How does a helical binder hold a surface where greasy side chains lie beside charges and exposed backbone? Covering the nonpolar parts helps, but any polar group buried along the way loses its water and needs a new partner. That is the problem posed by this site on a bacterial DNA polymerase beta domain protein region.

Target sequence: MRVFGSVARGESDEKSDVDFLVDLEPGRTLFDLSGLLLDLERVLEAPVDVVTERGLRPRVRARVLAEAVTL

The starting design is an 80-residue minibinder: SPYTRKELEEVASKFTGEPAELVKRILALKEKYKNSPIAFQTAALRAIYEYRNKFNKEETALLHKFMDVILDVLLAEYNQ

In silico complex, binder last:
Amino acid sequence: MRVFGSVARGESDEKSDVDFLVDLEPGRTLFDLSGLLLDLERVLEAPVDVVTERGLRPRVRARVLAEAVTL
Amino acid sequence: SPYTRKELEEVASKFTGEPAELVKRILALKEKYKNSPIAFQTAALRAIYEYRNKFNKEETALLHKFMDVILDVLLAEYNQ
Repeated sequence: MRVFGSVARGESDEKSDVDFLVDLEPGRTLFDLSGLLLDLERVLEAPVDVVTERGLRPRVRARVLAEAVTL
Repeated sequence: SPYTRKELEEVASKFTGEPAELVKRILALKEKYKNSPIAFQTAALRAIYEYRNKFNKEETALLHKFMDVILDVLLAEYNQ
């Protein structure tokens, strides 16, 4: 699991979403990811995006992958 | 995905009850967030969570597979 966007760039504030890049591997369902989204929001007490690589436009995918930080 | 959006919508037209409502919600979210695949995917996951306890065992098994396939097709539309 990786973080990207303003948090990964050190540009976040209290209003920033926390953007997570998550791998959807065999055996993991979208129902599992939906649970992860809600758990992360509860723990962080902040808005969260949970995205897979296919959920990124091709134009920005390389930049997001380059800036993404492993947790 | 080997499936078109039209083919998946045709399959989904045979759904009834809460499964049909979830698919309808996902399609509406795609239109609402047509300019942001990140916002769409996050909203879709939130809707899936909201519906998580509204399905029997057979419906749950069907939707696990169907949601993955339809989301894949809808996300691919942002790649144009």

The binder's third helix crosses the target's Leu30 to Glu41 and a strand around Asp49. Its fourth helix runs from the target's Phe31 toward Arg54 and Pro58. All structures here are computed, and the effect of each sequence change is inferred from those models rather than measured. Every edit is to the binder, and the starting design serves as the current lead until a variant surpasses it.

Trial 1 pairs I38M with D68N. The binder's Ile38 nestles against the target's Phe4, Asp49, Val51 and Leu56, while its Asp68 only grazes the target's Leu24 and Leu30. The predicted affinity shows a steep decline from the current lead. The variant has no reliable placement, so either the more flexible methionine or the lost charge could be responsible.

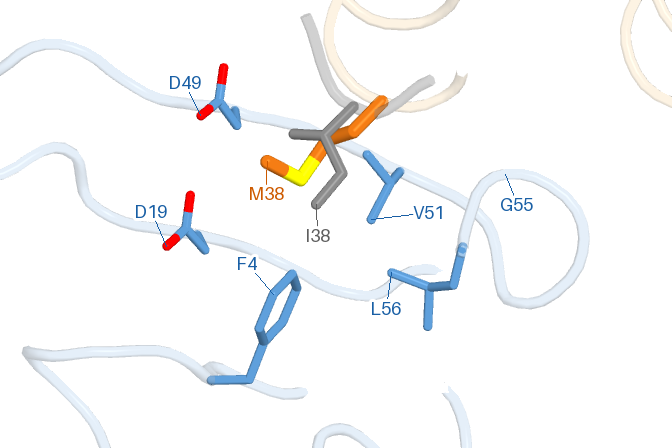
I38M near the target's Phe4, Asp49, Val51 and Leu56, with the old side chain gray, the new one orange and target residues blue. Each close-up shows one of several predicted models, with close polar atoms joined by dashes; a bond that most other predictions lack is treated as absent in the text.

Trial 2 combines I38L, at that same patch, with R46Y. The binder's Arg46 touches the target's Leu37 and forms a salt bridge with its Glu41. In silico, the variant's affinity falls far below the current lead's. Its position on the target is uncertain. Leucine branches differently from isoleucine and tyrosine cannot form a salt bridge, so both are suspects.

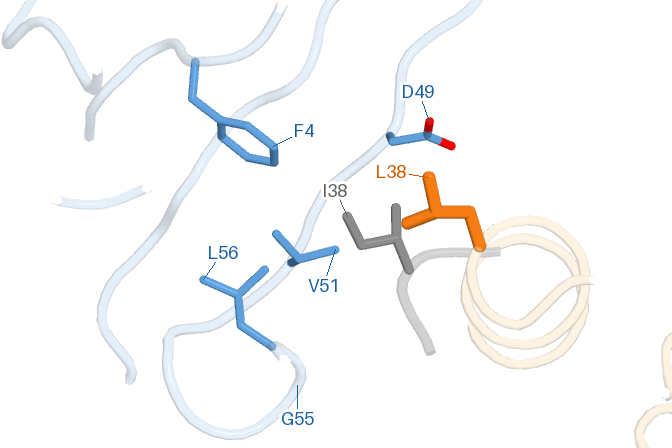
I38L beside the target's Phe4, Asp49, Val51 and Leu56.

Trial 3 makes Q41R and D72E. The binder's Gln41 touches the target's Val51 and hydrogen-bonds to its Thr52, while the binder's Asp72 pairs with the target's Arg54. For predicted binding, these edits are very harmful. No dependable complex emerges. Both side chains grow longer, which may spoil polar contacts that depend on distance.

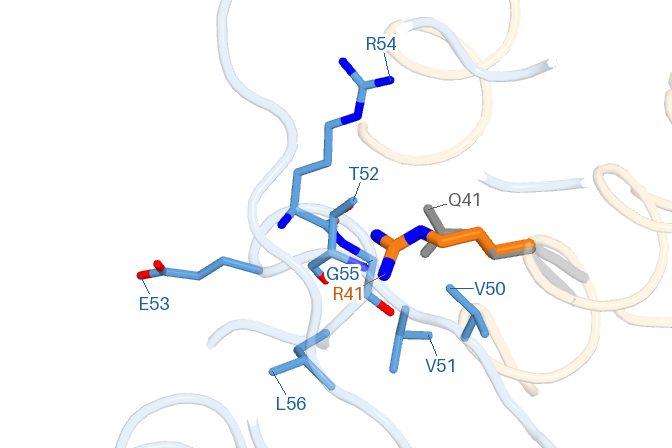
Q41R, laid onto the earlier design's pose, near the target's Val51, Thr52 and Arg54.

Trial 4 introduces D68Y and N79W. The binder's Asp68 makes only glancing contact, and its Asn79 rests against the target's Pro58. The affinity prediction is a sharp drop from the current lead. The large rings may be hard to accommodate, though the model is too uncertain to show a clash.

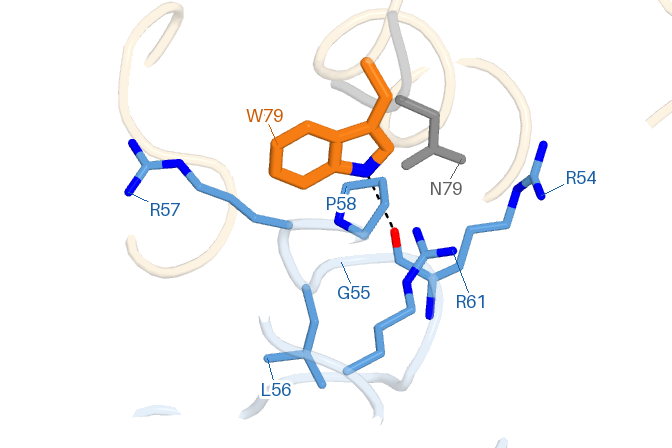
N79W near the target's Arg57, Pro58 and Arg61.

Trial 5 joins L45P to N79S. The binder's Leu45 lies among the target's Leu30, Leu33, Ser34 and Val50, and its Asn79 meets the target's Pro58. In silico, affinity declines greatly, and the binder finds no clear seat. Proline lacks the backbone NH that a helix needs, so distortion of the third helix is a plausible cause.

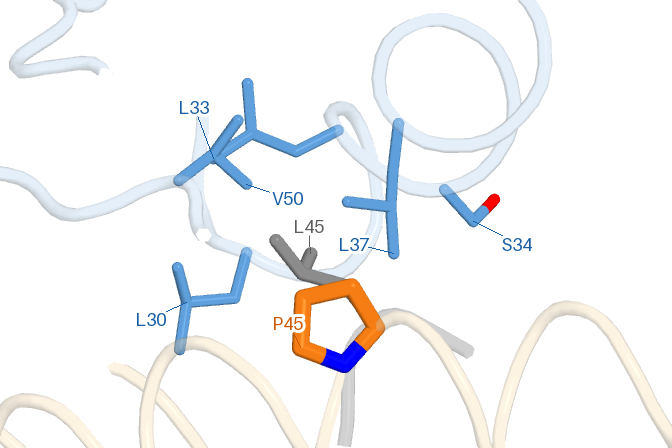
L45P among the target's Leu30, Leu33, Ser34 and Val50.

Trial 6 tests D68S with L75F, replacing the binder's lightly engaged Asp68 and its Leu75, which lies on the target's Gly55. For modelled binding, the pair is harmful. The pose shifts, with the new serine just brushing the target's Arg54 and the phenylalanine just brushing Gly55. The binder's Asn35 and Pro37 lose the target's Arg57, and contacts gained elsewhere apparently fail to compensate.

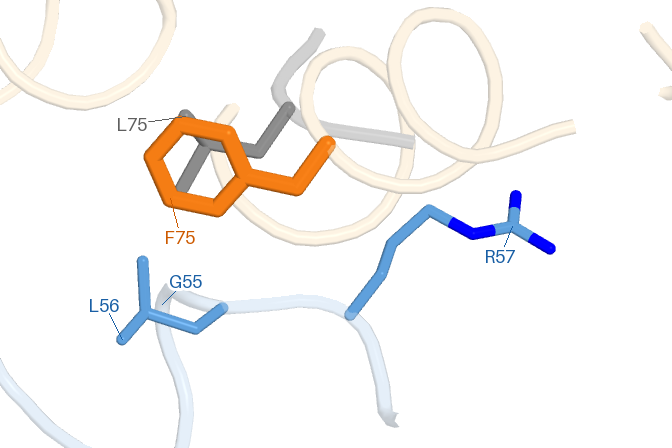
L75F by the target's Gly55, Leu56 and Arg57, with the old binder laid onto the new pose.

Trial 7 brings Q41N and Y49E. The binder's Gln41 bonds to the target's Thr52, and its Tyr49 covers the target's Ser34, Gly35 and Leu38. The computed affinity marks a decline from the current lead. The shorter asparagine bonds to the backbone of the target's Val50 instead, while the glutamate bonds to Ser34 and keeps Leu38 but leaves Gly35. The new hydrogen bonds may not repay the lost coverage.

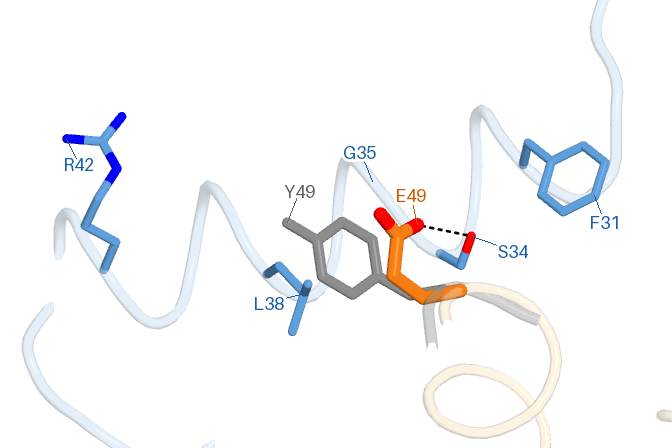
Y49E facing the target's Ser34, Gly35 and Leu38.

Trial 8 couples H64Y with L75R. The binder's His64 touches the target's Thr29 and Phe31, and its Leu75 touches the target's Gly55. In silico, this variant binds less well than the current lead. The tyrosine moves to the target's Leu30 and the arginine to its Arg57, while the binder's Gln41 trades the target's Thr52 for Gly55. Setting like charges together may be costly, as may reduced contact from position 64 to the target's Phe31.

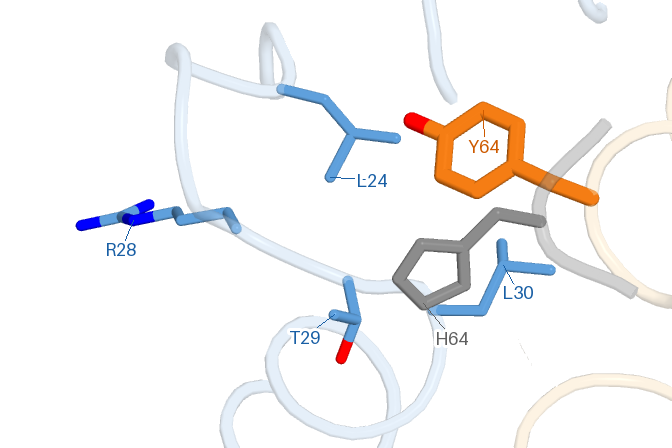
H64Y near the target's Thr29 and Leu30, with the old binder laid onto the new pose.

Trial 9 makes P37R and R52Q. The binder's Pro37 leans on the target's Arg57, and its Arg52 skims the target's Phe31. The predicted effect on binding is severely harmful, leaving no trustworthy arrangement to inspect. Repulsion between the new arginine and the target's arginine-rich loop is one possibility.

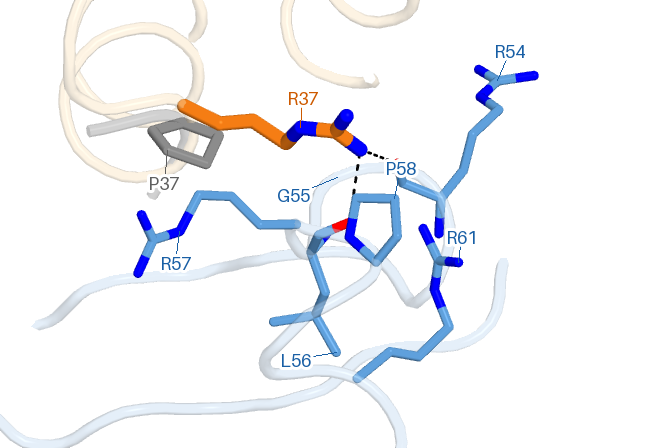
P37R near the target's Arg54, Arg57 and Arg61.

Trial 10 pairs I38E with L75I, altering the binder's contacts with the target's Phe4 patch and Gly55, respectively. The affinity estimate falls far short of the current lead. The docking is unresolved, but a carboxylate would probably sit poorly among nonpolar residues and next to the target's Asp49.

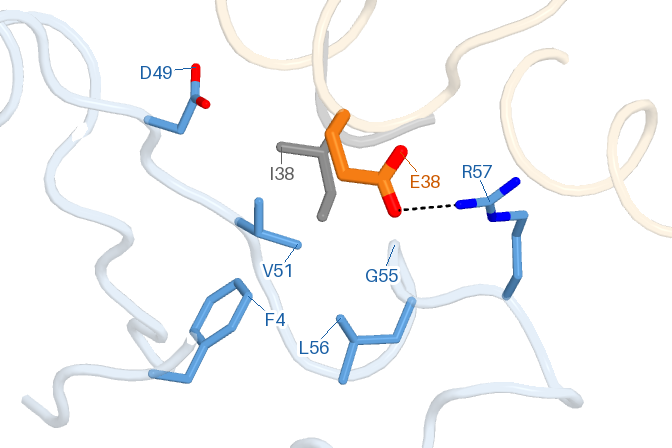
I38E near the target's Phe4, Asp49 and Val51.

Trial 11 combines I48M with L75Y. The binder's Ile48 contacts the target's Leu30, Phe31 and Ser34, and its Leu75 contacts only the target's Gly55. In silico, affinity improves greatly, and this variant becomes the current lead, with both edits carried forward. The methionine keeps the target's Leu30 and Phe31. The tyrosine spreads over the target's Gly55, Leu56 and Arg57 and hydrogen-bonds to the Gly55 backbone.

Glycine leaves its backbone accessible, so a ring bearing a hydrogen-bond donor may suit this spot in a way that phenylalanine does not. The credit cannot be divided between the edits, however. The binder's Arg52 and Thr60 also gain contact with the target's Phe31, while its Gln41 releases the target's Thr52.

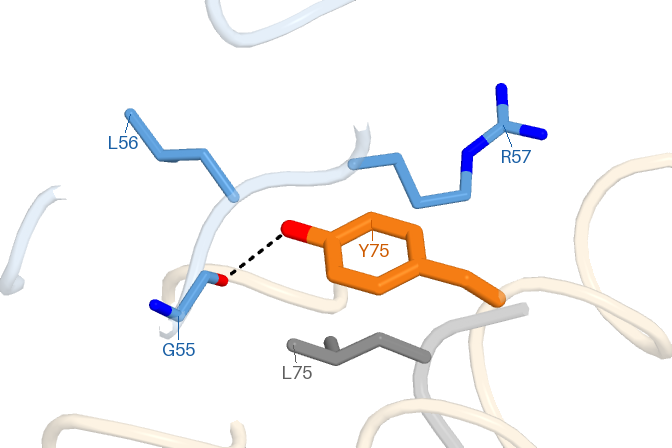
L75Y against the target's Gly55, Leu56 and Arg57, with the old binder laid onto the new pose.

Trial 12 introduces F55Y and L63R, where the binder's Phe55 and Leu63 both press against the target's Phe31. For computed binding, the changes are highly damaging, and no settled pose results. Adding a hydroxyl and a charge probably disrupts the nonpolar enclosure around that ring.

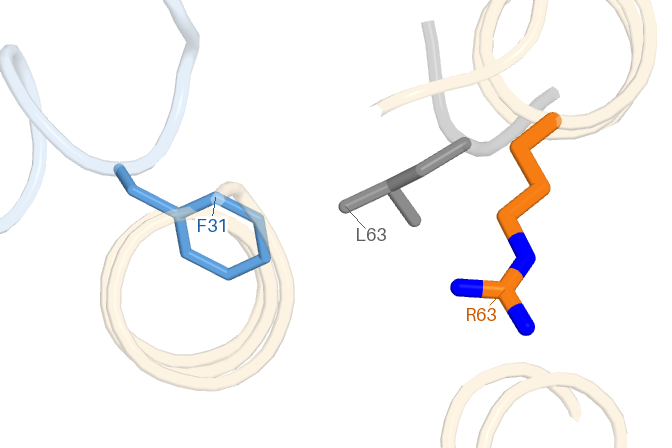
L63R beside the target's Phe31, with the variant laid onto the earlier design's pose.

Trial 13 tests A39R with L45Q. The binder's Ala39 has no lasting target contact, whereas its Leu45 touches the target's Leu30, Leu33, Ser34 and Val50. The predicted affinity shows no real departure from the current lead, which is retained. The arginine stays unengaged, and the glutamine touches the target's Ser34 and bonds to the Val50 backbone. That bond may offset the lost nonpolar contact, and glutamine, unlike proline, fits readily into a helix.

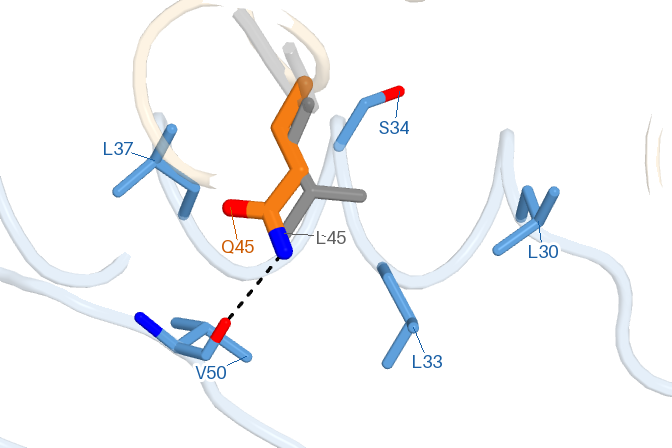
L45Q near the target's Leu33, Ser34 and Val50.

Trial 14 makes D68E and N79E. In the current lead, the binder's Asp68 forms a salt bridge with the target's Arg54, and its Asn79 hydrogen-bonds to the target's Arg57. In silico, affinity is on par with the current lead, so neither edit is kept. The binder's Glu68 preserves the bridge, while its Glu79 hardly reaches the target's Arg57 and Arg59. Placing an acid near arginines seems to add little without a close pairing.

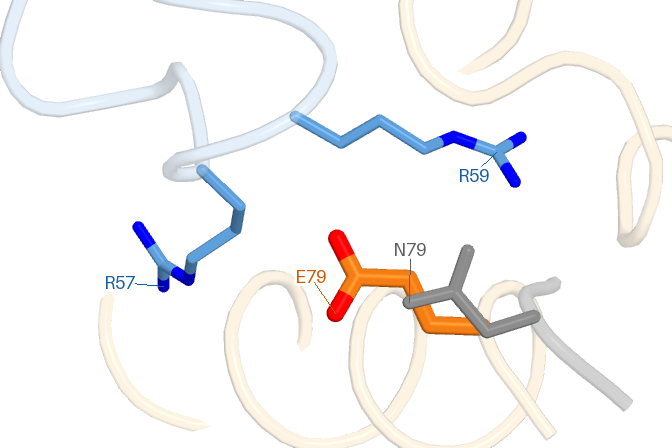
N79E near the target's Arg57 and Arg59.

Trial 15 joins Y75W to Y78Q. The binder's Tyr75 covers the target's Gly55 through Arg57 and bonds to the Gly55 backbone, while its Tyr78 has no consistent partner. For predicted binding, the pair is beneficial, and both edits pass into the current lead. The tryptophan extends coverage to the target's Pro58 and bonds to the Arg54 backbone, and the glutamine hydrogen-bonds to the target's Arg57. The broader ring, the new polar contact or both could explain the gain.

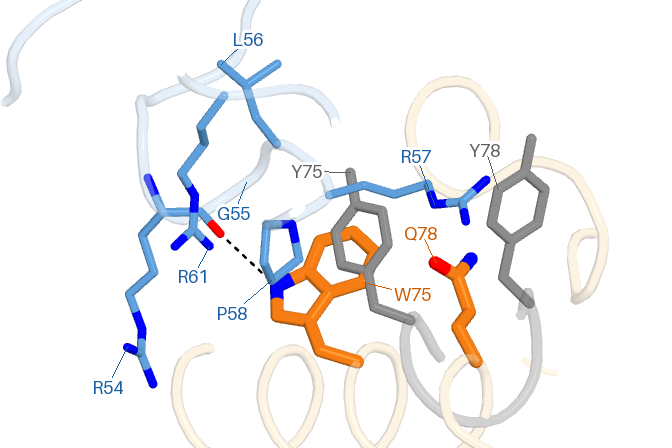
Y75W and Y78Q along the target's Arg54, Gly55, Leu56, Arg57 and Pro58.

Trial 16 brings Y49H and Q78T. The binder's Tyr49 spans the target's Ser34, Gly35 and Leu38, and its Gln78 bonds to the target's Arg57. The modelled affinity is essentially unchanged, and the current lead stays. The histidine holds only the target's Leu38, and the threonine has no stable contact. The lost contacts therefore seem dispensable, hinting that tryptophan mattered more in the previous trial.

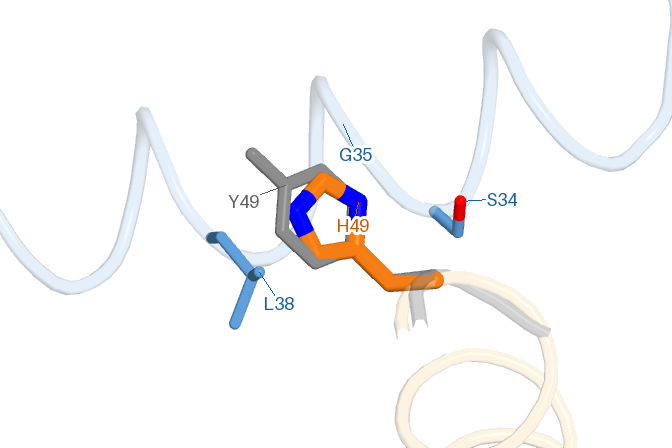
Y49H facing the target's Ser34, Gly35 and Leu38.

Trial 17 pairs I38M with R52M. The binder's Ile38 now touches the target's Phe4, Asp49 and Val51, and its Arg52 lies against the target's Phe31. In silico, affinity declines relative to the current lead. Each methionine keeps its predecessor's partners, and although the binder's Gln78 loses its bond to the target's Arg57, that bond just appeared dispensable. The contacts do not explain this result.

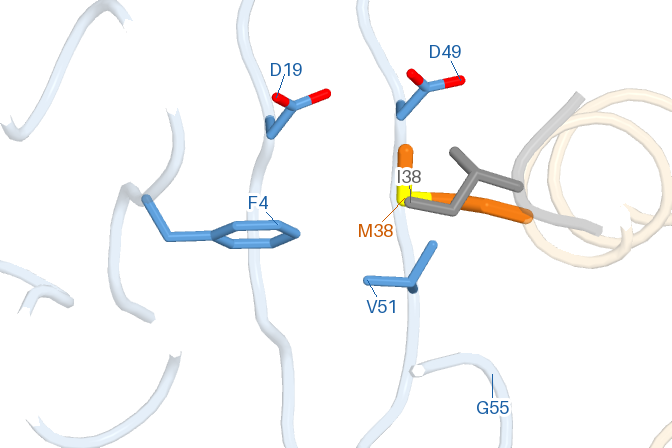
I38M against the target's Phe4, Asp49 and Val51.

Trial 18 combines R46F with D72L. The binder's Arg46 and Asp72 form salt bridges with the target's Glu41 and Arg54, respectively. For predicted binding, the edits are strongly harmful. The phenylalanine settles against the target's Leu37, Leu38 and Glu41, but the leucine finds no partner, and the binder's Asp68 and Leu71 also lose contacts around the target's Arg54. Extra nonpolar contact apparently cannot replace the charge pairs.

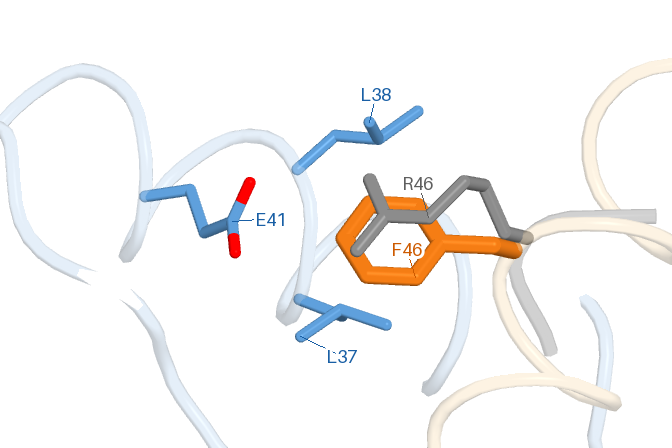
R46F beside the target's Leu37, Leu38 and Glu41.

The best design overall comes from trial 15. It differs from the start by I48M, L75W and Y78Q, has a confidently modelled interface, and is predicted to bind far better.

Final sequence: SPYTRKELEEVASKFTGEPAELVKRILALKEKYKNSPIAFQTAALRAMYEYRNKFNKEETALLHKFMDVILDVLWAEQNQ

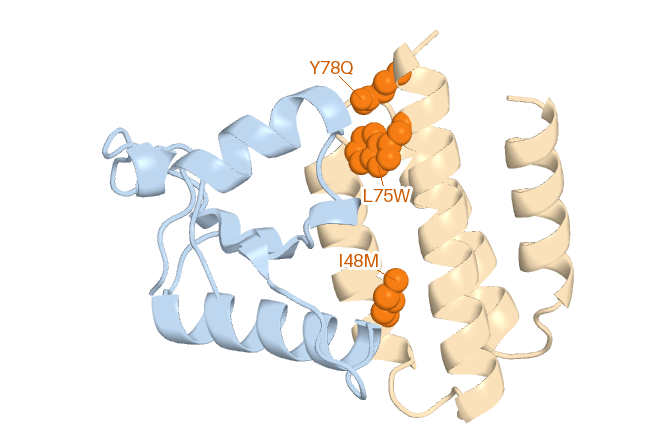
The final complex, with the target pale blue, the binder pale orange and side chains that differ from the start as orange spheres.

Because the edits came in pairs, the preferences at single positions remain inferences. The predictions favor a large aromatic side chain with a hydrogen-bond donor at binder position 75, lying along the target's Arg54 to Pro58. They favor a largely nonpolar surround for the target's Leu30 and Phe31, supplied by the binder's Met48, Phe55 and Leu63, and isoleucine at binder position 38 against the target's Phe4 and Val51. They also favor complementary charges, with the binder's Arg46 facing the target's Glu41 and acids at binder positions 68 and 72 facing its Arg54.

There appears to be more freedom at binder positions 45, 49, 78 and 79, where certain polar replacements leave predicted affinity about level. The models argue against proline within the third helix, an acid at binder position 38, new positive charges close to the target's Arg57, added polarity at binder positions 55 and 63, and exchanging the salt bridges for greasy side chains.